The starting design was a 64-residue helical minibinder that rested its second and third helices against an EthD domain-containing protein, covering a helical stretch of the target and the loop and strand that follow it.

Target: MLRVSGGIGHRGAPPGGRTGLPARRYAARTFPWSPQMIKVSVMYPYRDGARFDHTYYSDTHMPLLSARMGAACLSYTVDKGISGGEPGSTPPYIGMCHIFCDSVEAFNGSFGPHAAEILADIANYTDLAPVMQISEVVVG

Starting design: SEEELERDLDRLIDEIVRKADNEREFKALWAAYSEKAGKKWNFDALEHFSFYRRAFLRFREKMR

Predicted structure:
Amino acid sequence: MLRVSGGIGHRGAPPGGRTGLPARRYAARTFPWSPQMIKVSVMYPYRDGARFDHTYYSDTHMPLLSARMGAACLSYTVDKGISGGEPGSTPPYIGMCHIFCDSVEAFNGSFGPHAAEILADIANYTDLAPVMQISEVVVG
Amino acid sequence: SEEELERDLDRLIDEIVRKADNEREFKALWAAYSEKAGKKWNFDALEHFSFYRRAFLRFREKMR
């Protein structure tokens, strides 16, 4: 585990010698640090009666997005909502995607020049307004 | 400034919503305005997304 706390000079502990380090918090000091990968989540809140074409989303929209982002799109998932947290409940989101990039800068640099084209395509599969969140991937 | 940006975006959204009579027109107008606004204000991806969401919600209200 190679996490580094910013702003105060903390560094990860090295793996233990003969006794080994417990499988708890690490702050490995002597190894290069890489920025954590990020995930861009785009989620479509469920609304009764809304149109969402899952086939277009998975087979047309997301491939378009991936092609425009190129290598900066490390991978992505496309999800169809099954259920919320209560038994038998409707999912909070009818559909969503998760796009993995090396950094927010990599996402912005690859998506930004094509944002108008990619976002305009949303109306071809849904009349829902998406919600976006960018996250650091802490474990993955 | 943030105030100038917000006023400019509100004005652009008003124009898009006023001019667009259907989804096809909305898509075309929004794409063109987002390109121009993105250059003027140096939009990142989140700013393009925010502009889309705000414009689309206003357009959907008009079409009801």

On helix 2, Lys27 and Trp30 faced the target's helical surface between Ala116 and Asn124. Helix 3 ran from Ala45, near target Phe107, Asn108 and Phe111, through Phe49, Tyr52 and Phe56 to Arg60, beside target Asp127. Below, residues numbered above 100 are the target's, and the rest are the binder's unless stated otherwise. Each mutant was compared with its parent, the best design up to that point. All structures and binding effects were computed, and only experiments could confirm them.

Ala31Met+Tyr52Ile changed an alanine on helix 2 that grazed Ala116 and Ala120, and a tyrosine on helix 3 that lay against Leu119 and Ile122. The mutant was predicted to bind more weakly and was dropped. Met31 reached Glu117 and Ala120, while Ile52 kept only Leu119. The shorter, branched side chain may have filled this hydrophobic patch less well than a ring, though the mutations were not separated.

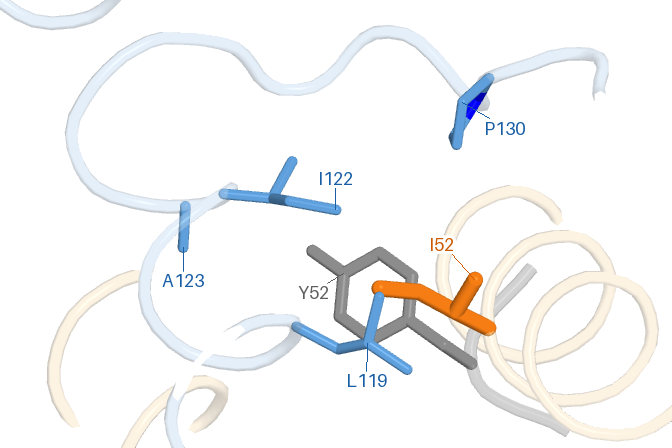
Tyr52Ile beside Leu119, Ile122 and Pro130, with the old side chain in gray, the new one in orange and target residues in blue. Here and below, any dashes link polar atoms that lie close in one sampled model; some don't hold up in repeat predictions, and the text doesn't count them.

Trp30Phe+Tyr52Phe exchanged two aromatics, the tryptophan covering Ala116, Leu119 and Ala120 and the tyrosine on Leu119 and Ile122. Computed binding went up sharply, and this mutant became the parent. In a shifted pose, Phe30 held Leu119 and Ala120, Phe52 added Pro130, and Lys27 traded its hydrogen bond to Asn124 for a salt bridge with Asp121. Compact rings without polar groups probably suited this nonpolar surface better, but neither can be credited alone.

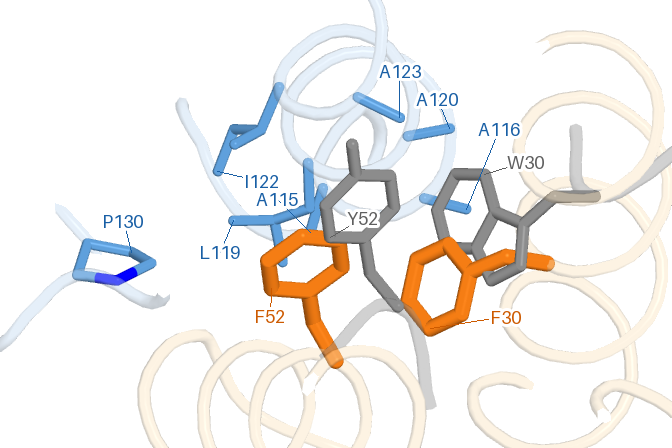
Trp30Phe and Tyr52Phe around target Leu119, Ala120, Ile122 and Pro130.

In Glu23Pro+Phe43Met, the helix 2 glutamate had only skimmed target Arg51 and Ala123, and the loop phenylalanine had no lasting target contact. The pair was predicted to be very harmful. Neither new residue engaged the target, yet the pose moved. Proline, lacking a backbone NH, may have disturbed helix 2, or Phe43 may have supported the binder's own fold.

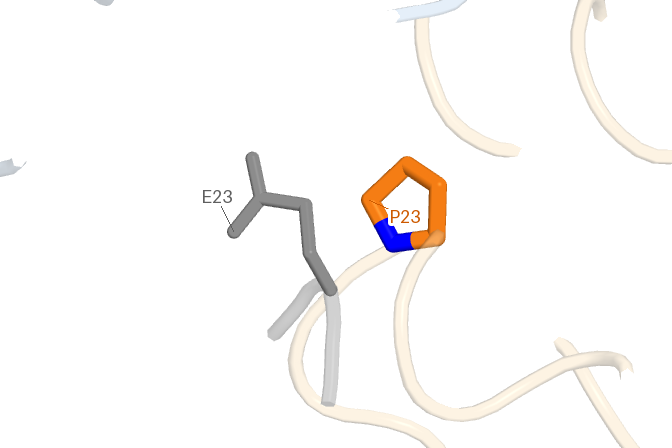
Glu23Pro, with the parent superimposed on the mutant's pose.

Glu35Ile+Asp44Glu altered two peripheral acids, one on helix 2 close to Pro113 and Ala116, the other in the loop near Asn108. Computed binding stayed about level, so the parent was retained. Ile35 met Ala116 and Glu44 hydrogen-bonded to Asn108, but the binder shifted and the backbone hydrogen bond between Ala45 and Asn108 was lost, possibly cancelling any gain.

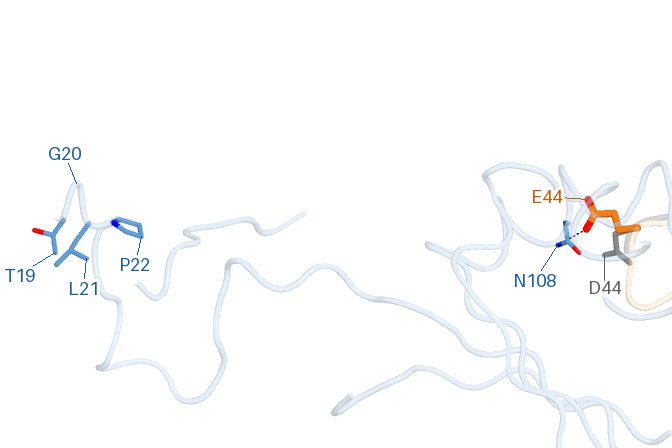
Asp44Glu near target Asn108 and the target segment from Thr19 to Pro22.

Ser34Asn+Phe56Val replaced a helix 2 serine against Ala116 and a helix 3 ring spanning Ala123, Asp127, Leu128 and Ala129. It was predicted to diminish binding greatly. The mutant could not be placed reliably, so its contacts were unknown. Crowding by asparagine and lost loop coverage with valine were both plausible causes.

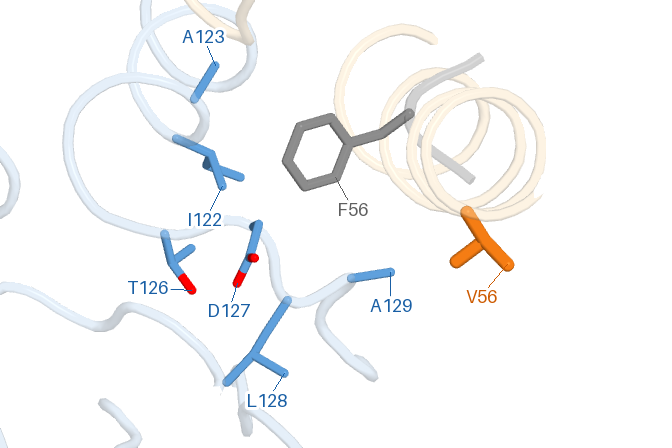
Phe56Val overlaid on the parent's pose, near target Ala123, Asp127, Leu128 and Ala129.

Asp44Met+Phe56Ile changed the same loop-covering ring, along with the aspartate bordering Asn108. This was predicted to be harmless but no improvement. As the pose adjusted, Met44 leaned on Asn108 and Ile56 kept Asp127 and Ala129. A ring at position 56 thus seemed dispensable, although the methionine could have masked a cost.

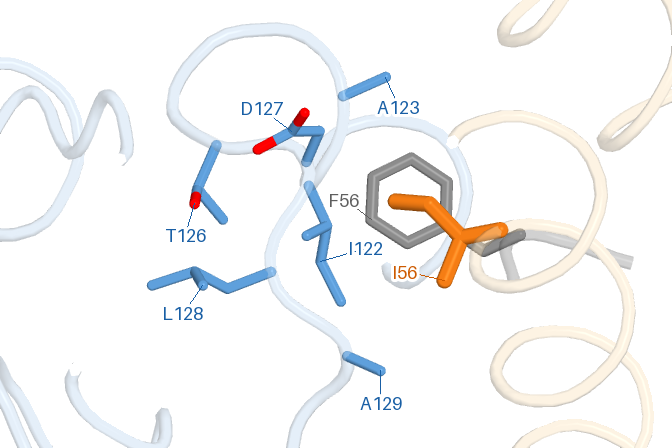
Phe56Ile beside target Ala123 and the loop from Thr126 to Ala129.

Phe49Val+Phe52Leu put aliphatic side chains in the middle of helix 3, where Phe49 had covered Pro130, Val131 and Met132, and Phe52 had covered Leu119, Ile122 and Pro130. Computed binding went down steeply. The binder repositioned, with Val49 touching Leu119 and Met132 and Leu52 losing Ile122. The smaller residues probably left the hydrophobic centre of the interface underfilled.

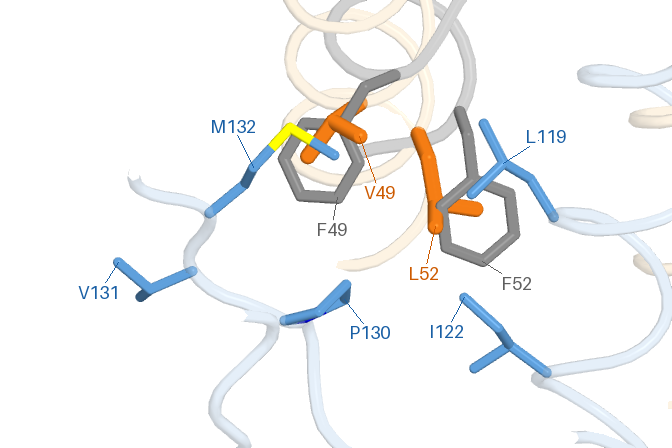
Phe49Val and Phe52Leu with target Leu119, Ile122, Pro130, Val131 and Met132.

Ser34Ala removed the hydroxyl from the residue facing Ala116. The mutant was predicted to bind more tightly and was carried forward as the parent. Ala34 kept the same partner, while Glu23 settled against Ala123 and Phe30 lost Leu119. Alanine favors helices and presents a nonpolar methyl to the target's own, and either property might explain the gain.

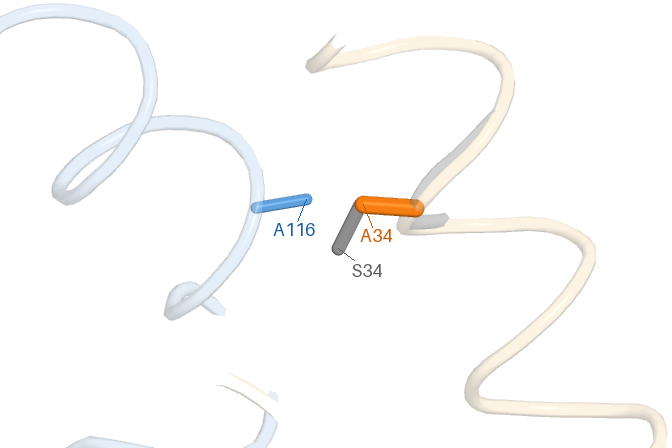
Ser34Ala opposite target Ala116.

Lys27Ser+His48Tyr replaced the lysine that lay along Ala120 and paired with Asp121, and the helix 3 histidine on Ala115. It was predicted to boost binding, and both mutations joined the parent. Ser27 hydrogen-bonded to the Ala120 backbone, and Tyr48 stayed on Ala115. The salt bridge was apparently expendable, perhaps because a short residue fitted more easily against the target helix, though the tyrosine may also have contributed.

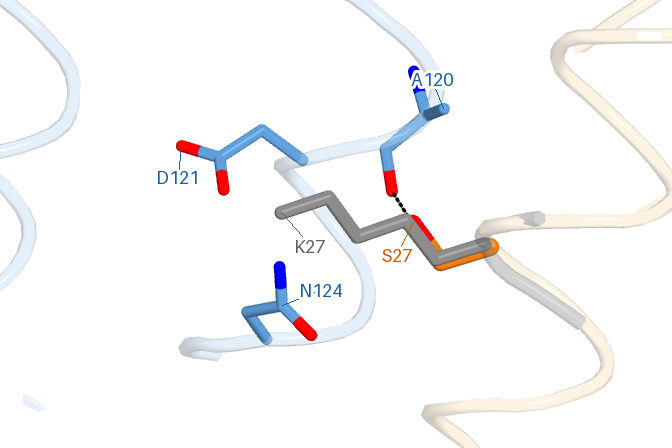
Lys27Ser near target Ala120, Asp121 and Asn124.

In Glu23Tyr+Tyr48Met, the glutamate had rested on Ala123 near the similarly charged Asp127, and the tyrosine on Ala115. Predicted binding hardly changed. Tyr23 contacted Ala123 and Asp127, and Met48 spread over Ala115, Ala116 and Leu119. Arg60, however, lost its salt bridge to Asp127, which may have offset the added coverage.

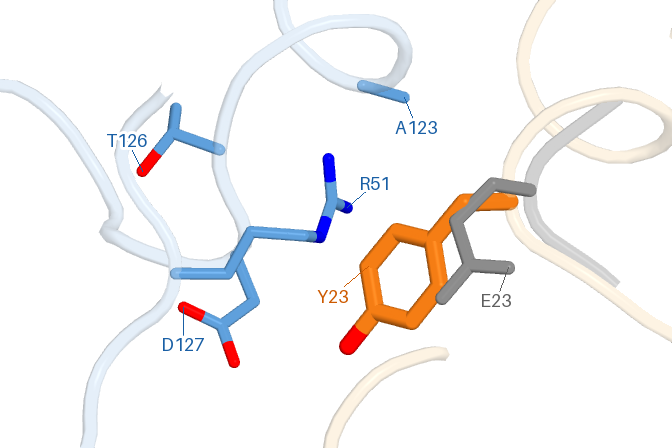
Glu23Tyr among target Arg51, Ala123, Thr126 and Asp127.

Tyr48Lys+Arg53Phe swapped out the ring on Ala115 and a helix 3 arginine that hydrogen-bonded to the Pro130 backbone. The mutant was predicted to bind far more weakly, and no dependable model of its complex emerged. A phenylalanine side chain cannot donate that hydrogen bond, and lysine would bring charge to a nonpolar contact, so either could have been responsible.

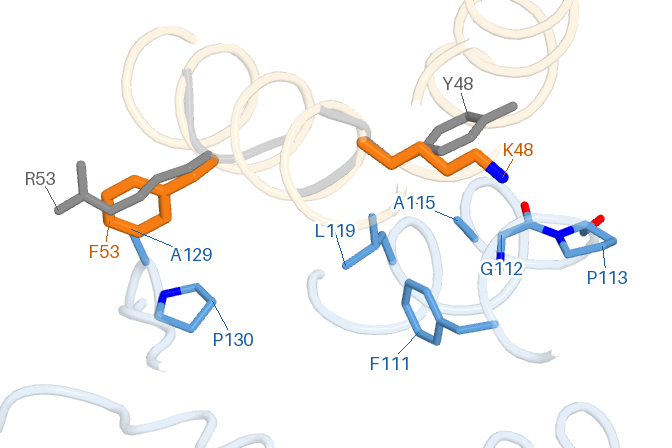
Tyr48Lys and Arg53Phe overlaid on the parent's pose, near target Ala115, Leu119, Ala129 and Pro130.

Ser27Tyr+Phe49Met enlarged the residue bonded to the Ala120 backbone and substituted a flexible chain for the ring on Pro130, Val131 and Met132. It was predicted to be strongly harmful. Tyr27 reached Leu119, Ala120, Ile122 and Ala123, but the pose changed, separating Phe30 from Ala120 and Ala34 from Ala116. Met49 touched Leu119 and Met132. The tyrosine may have wedged helix 2 away, while methionine may have been a poor stand-in for the ring.

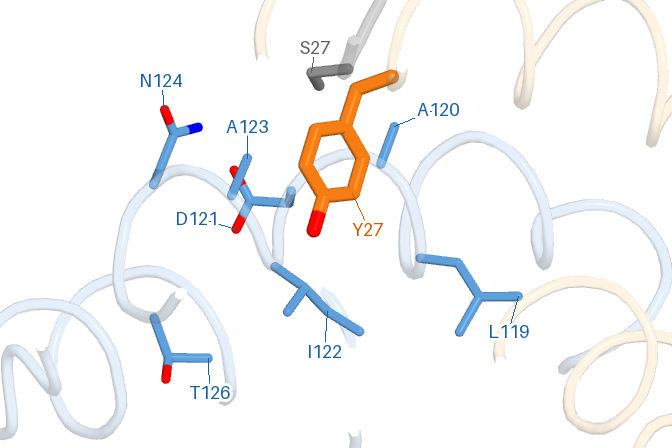
Ser27Tyr alongside target residues Leu119 to Asn124.

Arg60Tyr removed the salt bridge between the far end of helix 3 and Asp127, along with a positive charge near target Arg51. Computed binding held about steady. Tyr60 still touched Asp127 and hydrogen-bonded to target Arg51, which also paired with Glu23. One set of polar contacts seemed to have been traded for another of similar value.

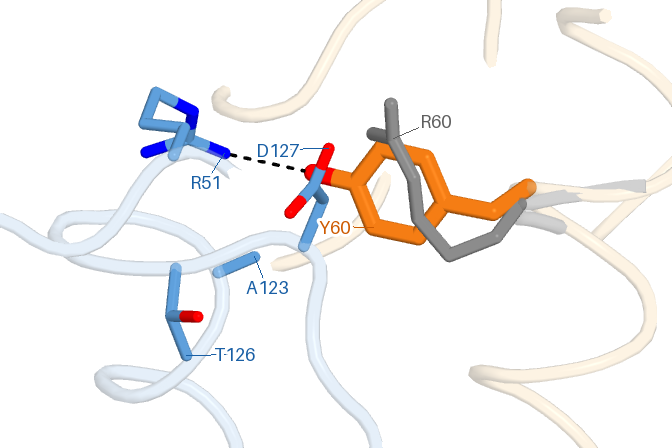
Arg60Tyr near target Arg51 and Asp127.

Tyr48His+Phe56Tyr restored histidine at the Ala115 contact and added a hydroxyl to the ring over Ala123 and the Asp127 to Ala129 loop. The pair was predicted to be neutral. His48 kept Ala115 in a shifted pose, and Tyr56 gained a hydrogen bond to the Thr126 backbone while losing Ala129. This suggested, without proving, that tyrosine at position 48 mattered little.

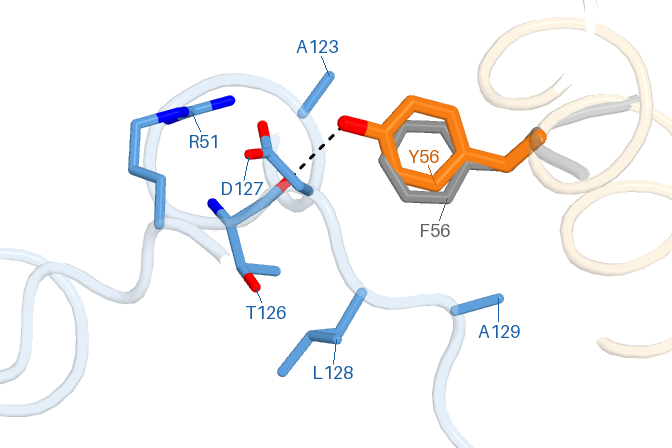
Phe56Tyr beside target Ala123, Thr126, Asp127 and Leu128.

Glu23Asp+Leu57Asp shortened the acid on Ala123 and put a charge in place of the helix 3 leucine on Ala129. The mutant was predicted to bind about as tightly as the parent. Asp23 kept Ala123 and formed a salt bridge with target Arg51, whereas Asp57 scarcely reached Ala129. Either the leucine contact was minor or the new ion pair made up for it.

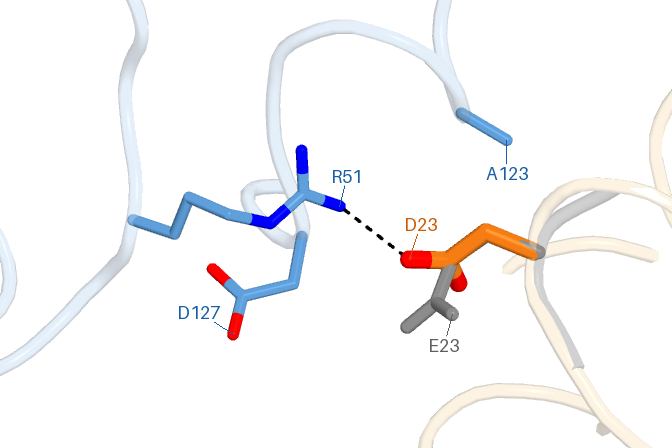
Glu23Asp with target Arg51, Ala123 and Asp127.

Ala31Met+Phe56Tyr revisited the alanine at the fringe of Ala116 and Ala120 and the ring over the target loop. Computed binding was essentially unchanged. Met31 extended to Ala116 and Glu117, and Tyr56 bonded to the Thr126 backbone while keeping all the phenylalanine's partners. The contacts alone did not explain why these additions brought no gain.

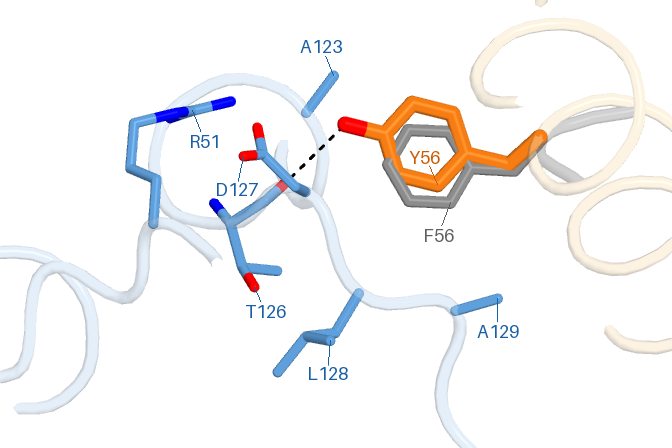
Phe56Tyr near target Thr126 to Ala129, with the parent superimposed on the mutant's pose.

Asp44His+Tyr48Phe changed the loop aspartate that brushed Asn108 and the tyrosine on Ala115. It was predicted to be neither helpful nor harmful. His44 made fuller contact with Asn108 and Phe48 remained on Ala115, suggesting that the tyrosine hydroxyl contributed little.

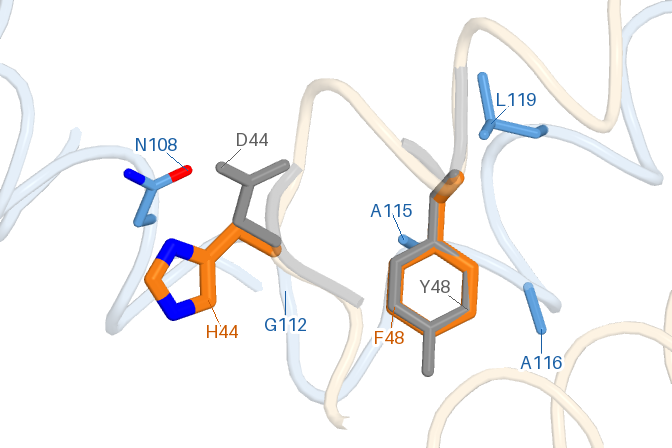
Asp44His and Tyr48Phe near target Asn108, Gly112 and Ala115.

Ser27Ala took away the hydroxyl of the serine bonded to the Ala120 backbone. The change was predicted to be harmless, with no gain over the parent. Ala27 sat against Ala120 without a hydrogen bond, so small size probably mattered more here than the bond itself.

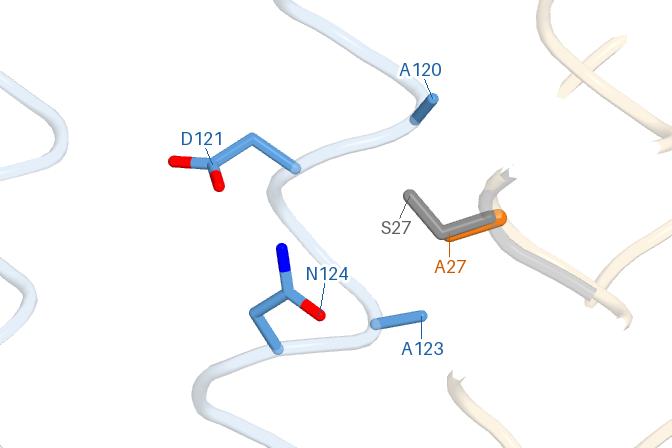
Ser27Ala beside target Ala120, Asp121, Ala123 and Asn124.

The best design of the series carried Lys27Ser+Trp30Phe+Ser34Ala+His48Tyr+Tyr52Phe. It was predicted to bind far more tightly than the starting design, and its interface was modelled with confidence.

Final design: SEEELERDLDRLIDEIVRKADNEREFSALFAAYAEKAGKKWNFDALEYFSFFRRAFLRFREKMR

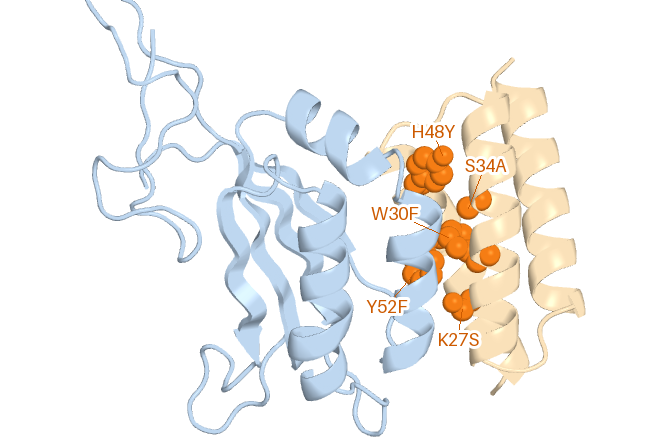
The final complex, with the target in pale blue, the binder in pale orange and the side chains that differ from the start as orange spheres.

Overall, the predictions favored a nonpolar aromatic centre, with Phe49 on target Pro130 to Met132, Phe52 on Leu119 and Ile122, and Phe30 on Ala120. Where helix 2 approached the target's alanines, they favored small residues: alanine at position 34, and serine or alanine at 27. Around this centre, Ala45 sat against Phe107, Asn108 and Phe111, Arg53 bonded to the Pro130 backbone, and position 56 covered the target loop with phenylalanine or, in paired mutants, tyrosine or isoleucine. Positions 23, 44, 48 and 60 accepted varied chemistry, and extra contacts at the rim generally added little.

The clearest thing to avoid was losing the ring at position 49 or 52, since computed binding went down in every mutant that did so. The predictions also argued against proline at 23, a bulky ring at 27, Ser34Asn+Phe56Val and Tyr48Lys+Arg53Phe, although each warning came from a double mutant and could not be pinned on one residue.